# Designing a minibinder against ribosomal protein bL9

The target was large ribosomal subunit protein bL9 from Candidatus Vogelbacteria.

Target sequence: MKVILLKNVPRVGERYEIKEVAPGYARNILFRQNLALPVTPENLKKAKTWQAGRERERAGGEELAETAAKKLTGYTLPMLAKASAEGHLFAGLDKNEVVSALTKETGIKLTAEALALAKPIKSLGLHQLSARLTGGREVQFQILVSPEK

Starting binder sequence: SSLESEVEEDADRFIDYLFEGMKENGPADPEHILRVYRRQVLRLYKKELGPSFTEEDEEALERVFERFRERVLEEWRRRQ

All structures and outcomes described here were predicted by a model, and none was measured.

## Helix 1 and the target's loops

Introducing Y17F left predicted binding about the same. In the binder's first helix, Y17 had hydrogen-bonded to the backbone of target E86 and rested against E86, G87, S123 and L124. Phenylalanine, lacking the hydroxyl, lost the bond and the S123 contact, suggesting that neither mattered much. The starting design remained the incumbent.

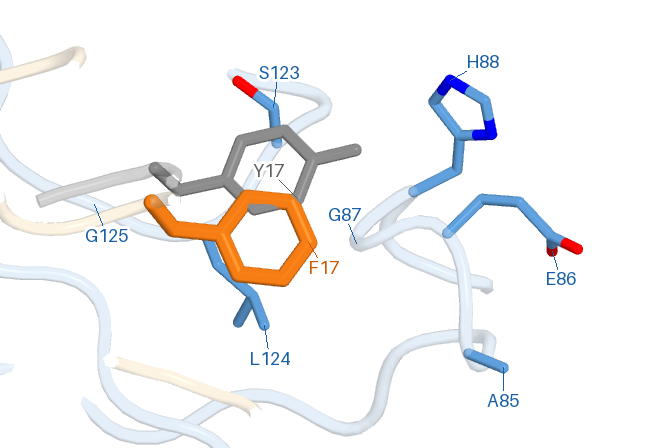
Y17F near target E86, G87 and L124, with the old side chain in gray, the new one in orange and target residues in blue. The close-ups each come from a single predicted structure, whose polar contacts are dashed; a bond that most other predictions lack is treated as absent in the text.

In the Y17P mutant, the binder's predicted hold was stronger, and it became the incumbent. Proline kept only the contact with target L124, while binder E6 gained a salt bridge to target K149 and binder F14 reached target S146. Proline often bends a helix, so a small repositioning may have helped more than the ring had.

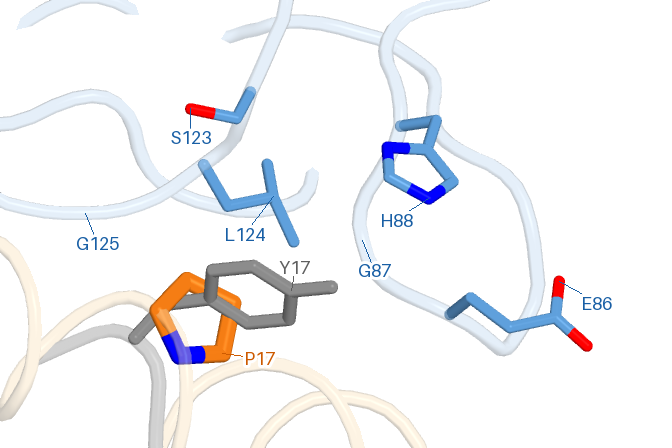
Y17P beside target E86, G87 and L124.

## The target's C-terminal end and the binder's framework

E6Q+D10T+I33E+R43Q: predicted binding deteriorated sharply versus the incumbent, with no reliable pose. Binder E6 and R43 had formed salt bridges with target K149 and E105, D10 had touched target P147, and I33 had sat on target L126 and L144. Neutralizing those bridges or putting a charge against the leucines could each have been costly, but the effects could not be separated.

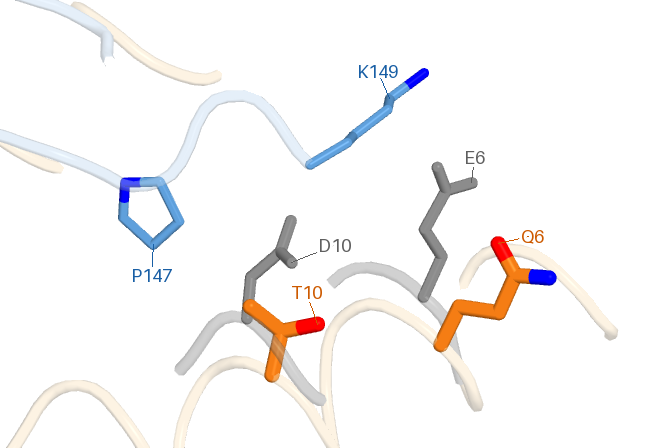
E6Q+D10T near target P147 and K149, with the mutant laid onto the earlier pose.

With F68G, predicted recognition of the target was poorer. This position in the binder's third helix made no consistent target contact before or after, yet binder F14 lost touch with target L124 while binder E48 gained contact with K149. Glycine removes bulk and favors helices poorly, so it may have loosened the fold supporting the interface.

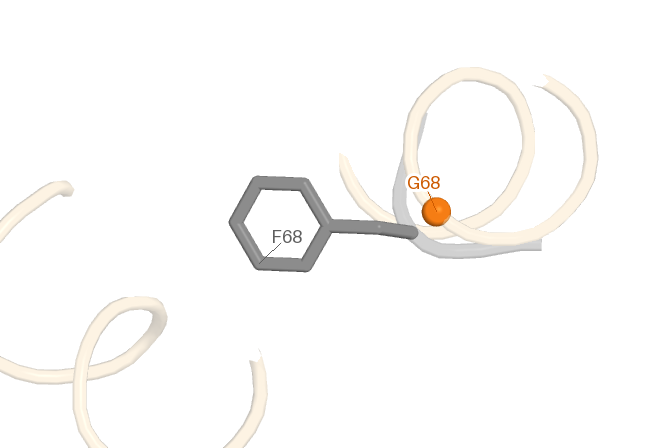
F68G, with no target residue close enough to draw.

## Along the binding face

Introducing R13Y+M22Y+N25L+E48N greatly lowered predicted binding and left the pose uncertain. Binder R13 and N25 had hydrogen-bonded to the backbones of target A83 and L126, E48 had paired with target K149, and M22 had grazed L126. Several polar links were disturbed together, so no single substitution could be blamed.

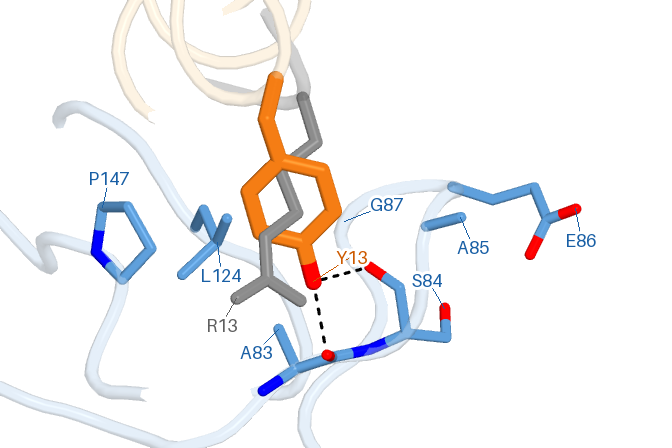
R13Y near target A83, S84 and A85.

In the R13D+F14Y+L18A+R43M mutant, the modelled hold was far weaker, again without a dependable pose. Binder F14 had lain against target L124, L144, S146 and P147, where an added hydroxyl might have been hard to accommodate. The mutant also shortened L18 beside target L144 and removed the side chains that had bonded to target A83 and E105.

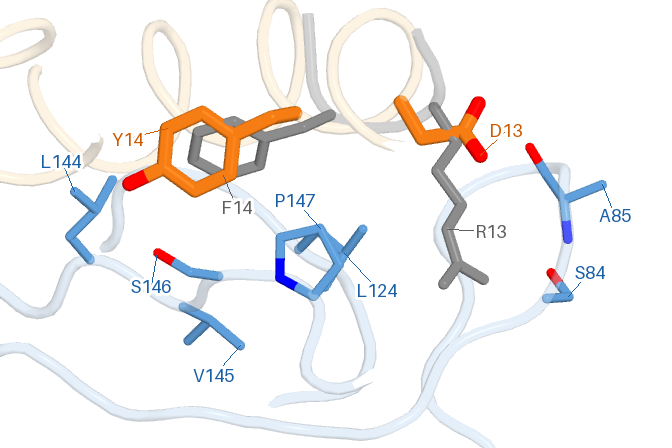
F14Y+R13D near target A85, L144 and P147, with the mutant laid onto the earlier pose.

V36K: predicted binding fell below the incumbent's. Valine in the binder's second helix had packed against target T76 and L144. Lysine hydrogen-bonded to the T76 backbone but left L144, and the H32 bond to T76 and E6 bridge to K149 both disappeared. The new bond apparently did not repay those losses.

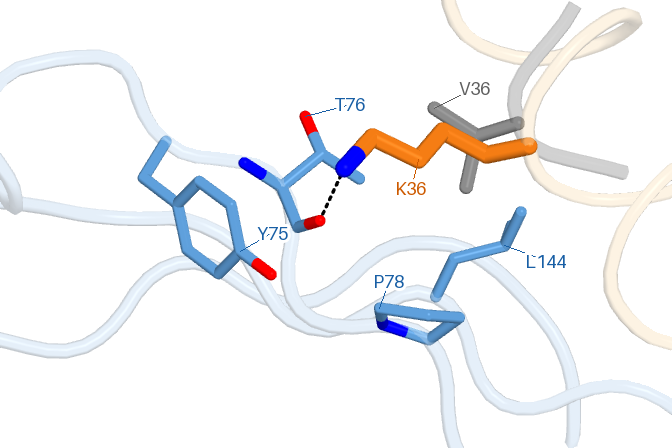
V36K among target T76, P78 and L144.

## Helix 1 and the edge of the interface

With I15H, predicted recognition was better, and this mutant became the incumbent. Neither isoleucine nor histidine at this helix 1 position touched the target consistently, so the contacts did not explain the gain.

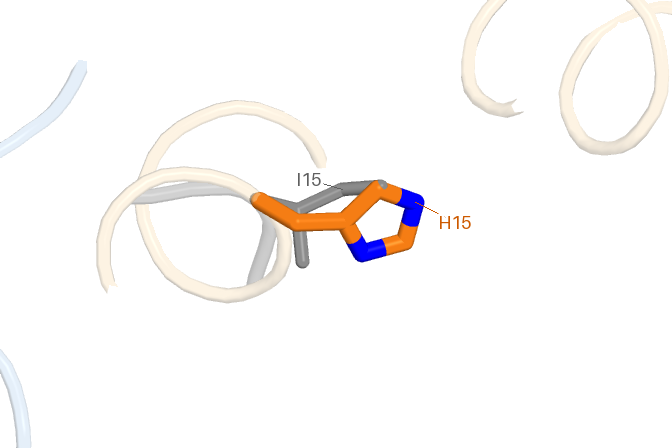
I15H, with no target residue near enough to show.

Introducing L18Q sharply lowered predicted binding, and no trustworthy pose emerged. Binder L18 had only brushed target G125 and L144. Its nonpolar side chain may have helped seat helix 1 against the rest of the binder, a job poorly suited to glutamine's polar amide.

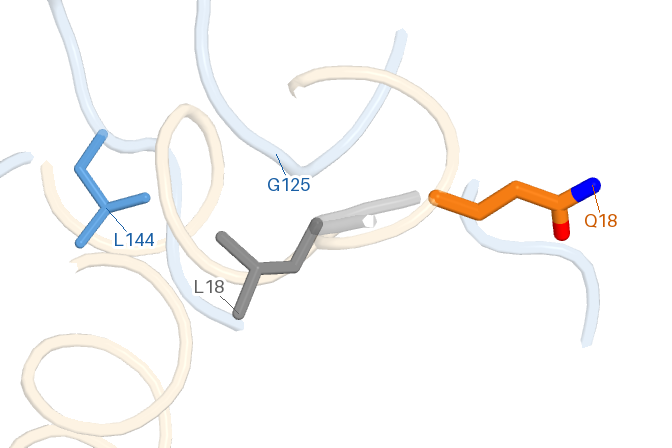
L18Q near target G125 and L144, with the mutant laid onto the earlier pose.

In the E48Q mutant, the computed hold was essentially unchanged, and the incumbent stayed. Binder E48 had no persistent target contact in this background, and glutamine made none either. Its earlier pairing with target K149 therefore seemed dispensable.

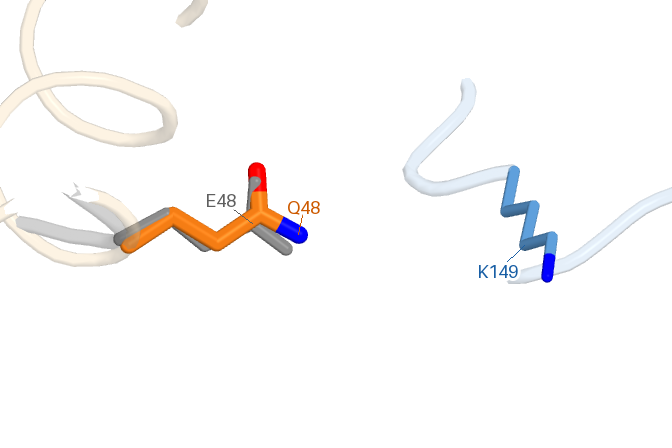
E48Q near target K149.

## The binder's loop and position 13

P17V+N25L+H32S+V36Y: predicted binding deteriorated badly, with no credible pose. Binder P17 had touched target L124, N25 and H32 had hydrogen-bonded to target L126 and T76, and V36 had fitted against T76 and L144. Leucine could not reproduce the N25 bond, and tyrosine may have crowded the valine's site, though neither effect was isolated here.

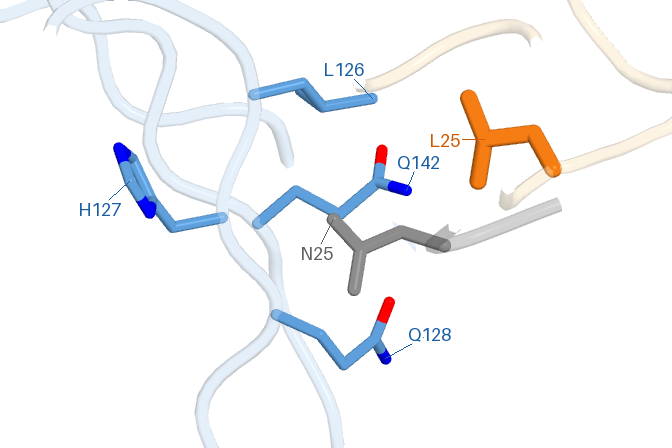
N25L near target L126, H127 and Q128, with the mutant laid onto the earlier pose.

With R13P, predicted recognition was far poorer and the pose was unresolved. Binder R13 had hydrogen-bonded to the backbones of target A83 and K149 and packed against A85. Proline could make neither bond, but it may have done more harm by distorting the helix just before F14. What had suited position 17 did not transfer one turn earlier.

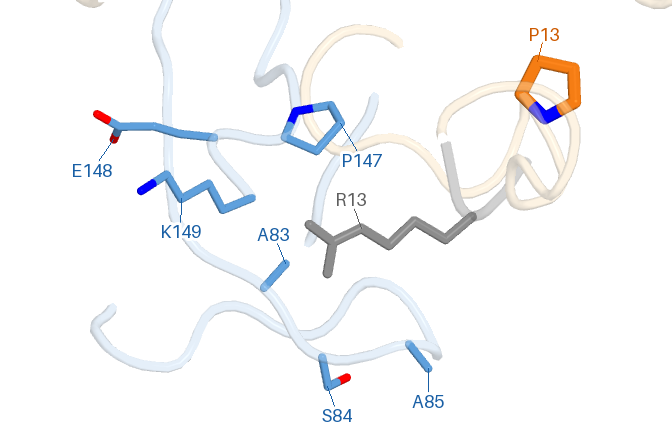
R13P near target A83, A85 and K149, with the mutant laid onto the earlier pose.

Introducing R13K+G21N+P27E+R43P also cut predicted binding severely, leaving no convincing pose. Lysine preserved the charge at binder position 13, while G21 and P27 had only skimmed target L126 and Q142. R43P removed the bridge to target E105 and placed proline inside helix 2, making it a plausible but unproven culprit.

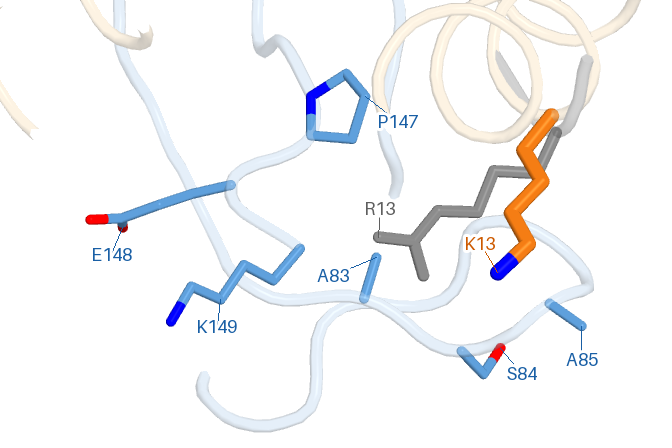
R13K near target A83, A85 and K149, with the mutant laid onto the earlier pose.

## Helix 1 against target P147 to K149

In the D10E mutant, the predicted hold was about the same, so the incumbent was retained. The longer acid at binder position 10 traded contact with target P147 for K149, and binder F14 picked up target G125. Reaching the lysine brought no evident benefit.

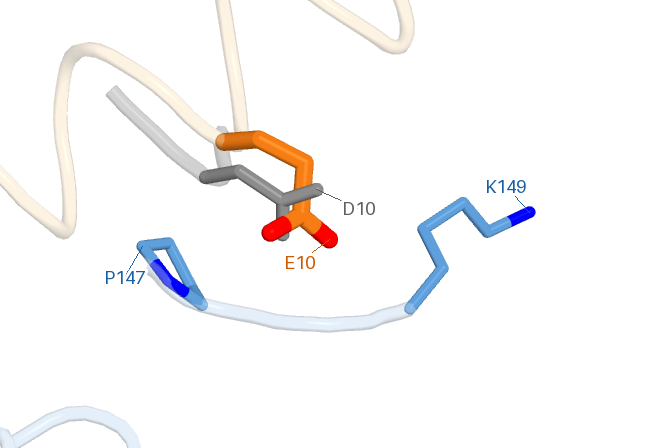
D10E beside target P147 and K149.

E4R+D10L+R13E+I33L: predicted binding improved, and all four substitutions passed into the new incumbent. Binder L10 packed against target P147 and E148, plausibly a better match for proline's nonpolar ring than an acid. E13 kept the A85 contact without arginine's backbone bonds, showing that those bonds were not essential in this background. L33 stayed on target L126 but left L144, and position 4 remained out of contact. Binder H32 and V36 also gained packing on target T76 and P78. No substitution could be credited alone.

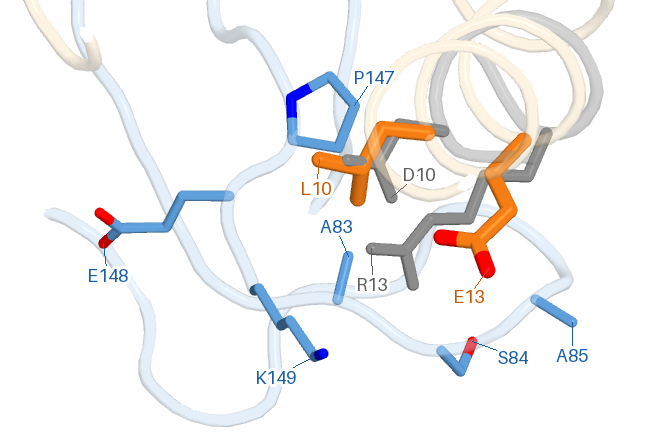
R13E+D10L near target A85, P147 and E148.

With L10E+F14L+P17M+H32E, predicted recognition was poorer, and the pose shifted. Binder E10 only grazed target K149, L14 slid from L144 and S146 toward E148 and K149, and M17 left L124 for A83 and P147. E32 still bonded to target T76, but binder N25 lost its bond to L126. Helix 1 appeared to have slipped, perhaps because leucine filled the phenylalanine's site less well.

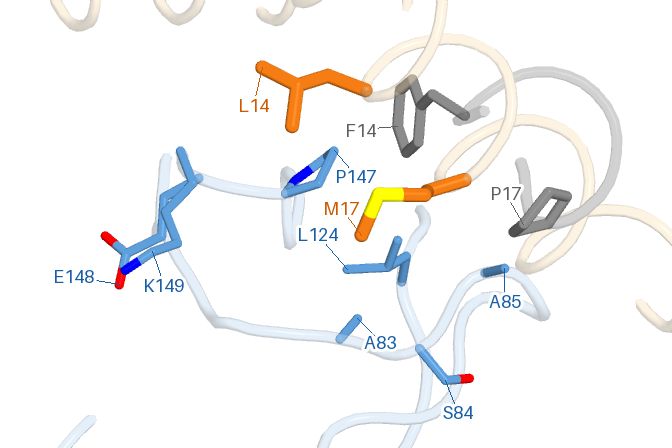
F14L+P17M near target A83, L124 and P147, with the old binder laid onto the new pose.

## Around target L126 and L144

Introducing N25L alone greatly lowered predicted binding. Asparagine in the binder's loop had hydrogen-bonded to the backbone of target L126. Leucine still touched L126 and H127, and added Q128, but could not make that bond. The pose moved and binder F14 left target L144, despite a new backbone bond between binder G21 and L126. The asparagine probably fixed the binder's alignment, consistent with both earlier mutants containing N25L.

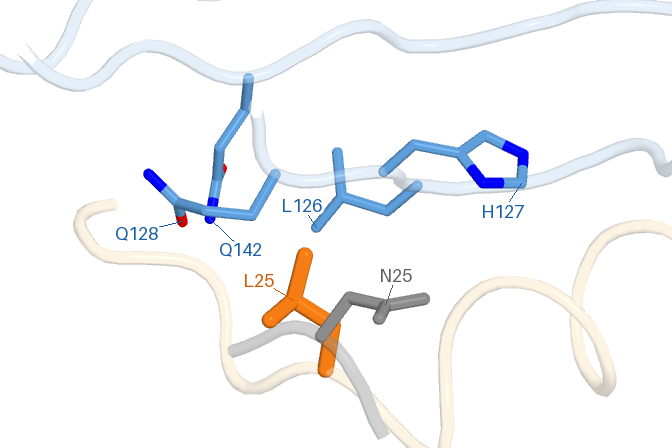
N25L beside target L126, H127 and Q128.

In the L10E+F14L+M22I+Q40A mutant, the modelled hold was far weaker and the pose changed. Binder E10 moved to target K149, L14 retained only P147, and I22 brushed G125 instead of L126. A40 scarcely reached target P78 and lost glutamine's contact with L80. Thinner packing along both helices probably contributed.

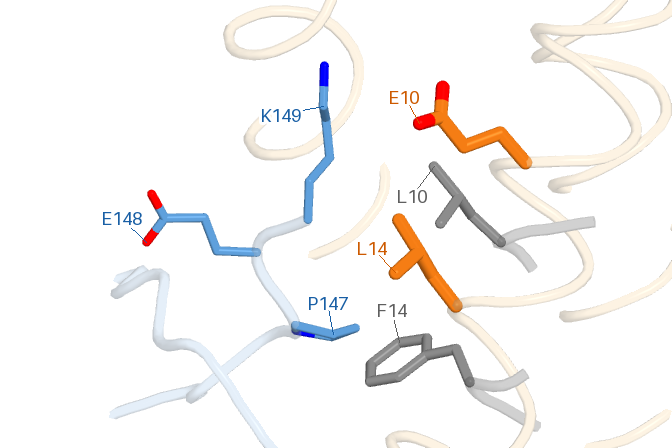
F14L+L10E near target P147, E148 and K149, with the old binder laid onto the new pose.

## What the target wants from a binder

The best design carried E4R+D10L+R13E+I15H+Y17P+I33L. It had a confidently modelled interface and was predicted to bind far better than the starting design.

Final binder sequence: SSLRSEVEELADEFHDPLFEGMKENGPADPEHLLRVYRRQVLRLYKKELGPSFTEEDEEALERVFERFRERVLEEWRRRQ

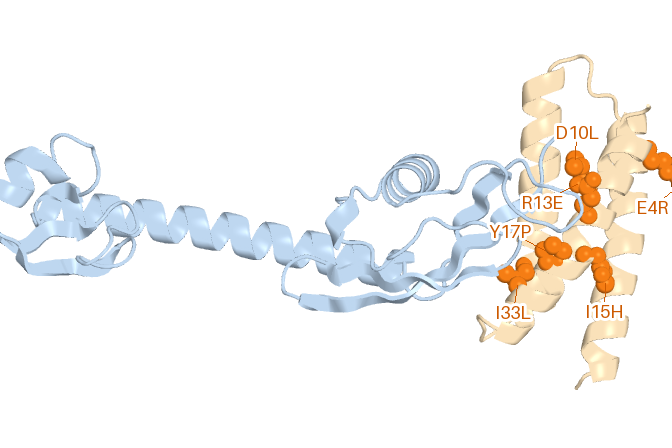
The final complex, with the target in pale blue, the binder in pale orange and side chains differing from the start as orange spheres.

The predictions favored nonpolar packing on the target's strands and adjoining loops: binder F14 on L144, S146 and P147, L33 on L126, and compact V36 on T76, P78 and L144. Binder L10 on P147, Y37 on S146, and Q40 and L44 on L80 extended that surface. Proline was favored over tyrosine at position 17, beside target L124, and histidine over isoleucine at position 15, for reasons the contacts left open.

Among polar contacts, the best supported was binder N25 bonding to the target L126 backbone. Binder H32 bonded to T76, while acidic E6 and basic R43 paired with K149 and E105, although these positions, like 14, 33 and 40, were changed only in combinations. The Y17 hydroxyl and the charge at position 48 appeared optional.

The predictions argued against leucine at binder position 25, glutamine at 18, lysine at 36, proline at 13 and glycine at 68. Designs fared best when they kept the loop's hydrogen bond, the nonpolar packing and the residues likely to support the binder's own fold.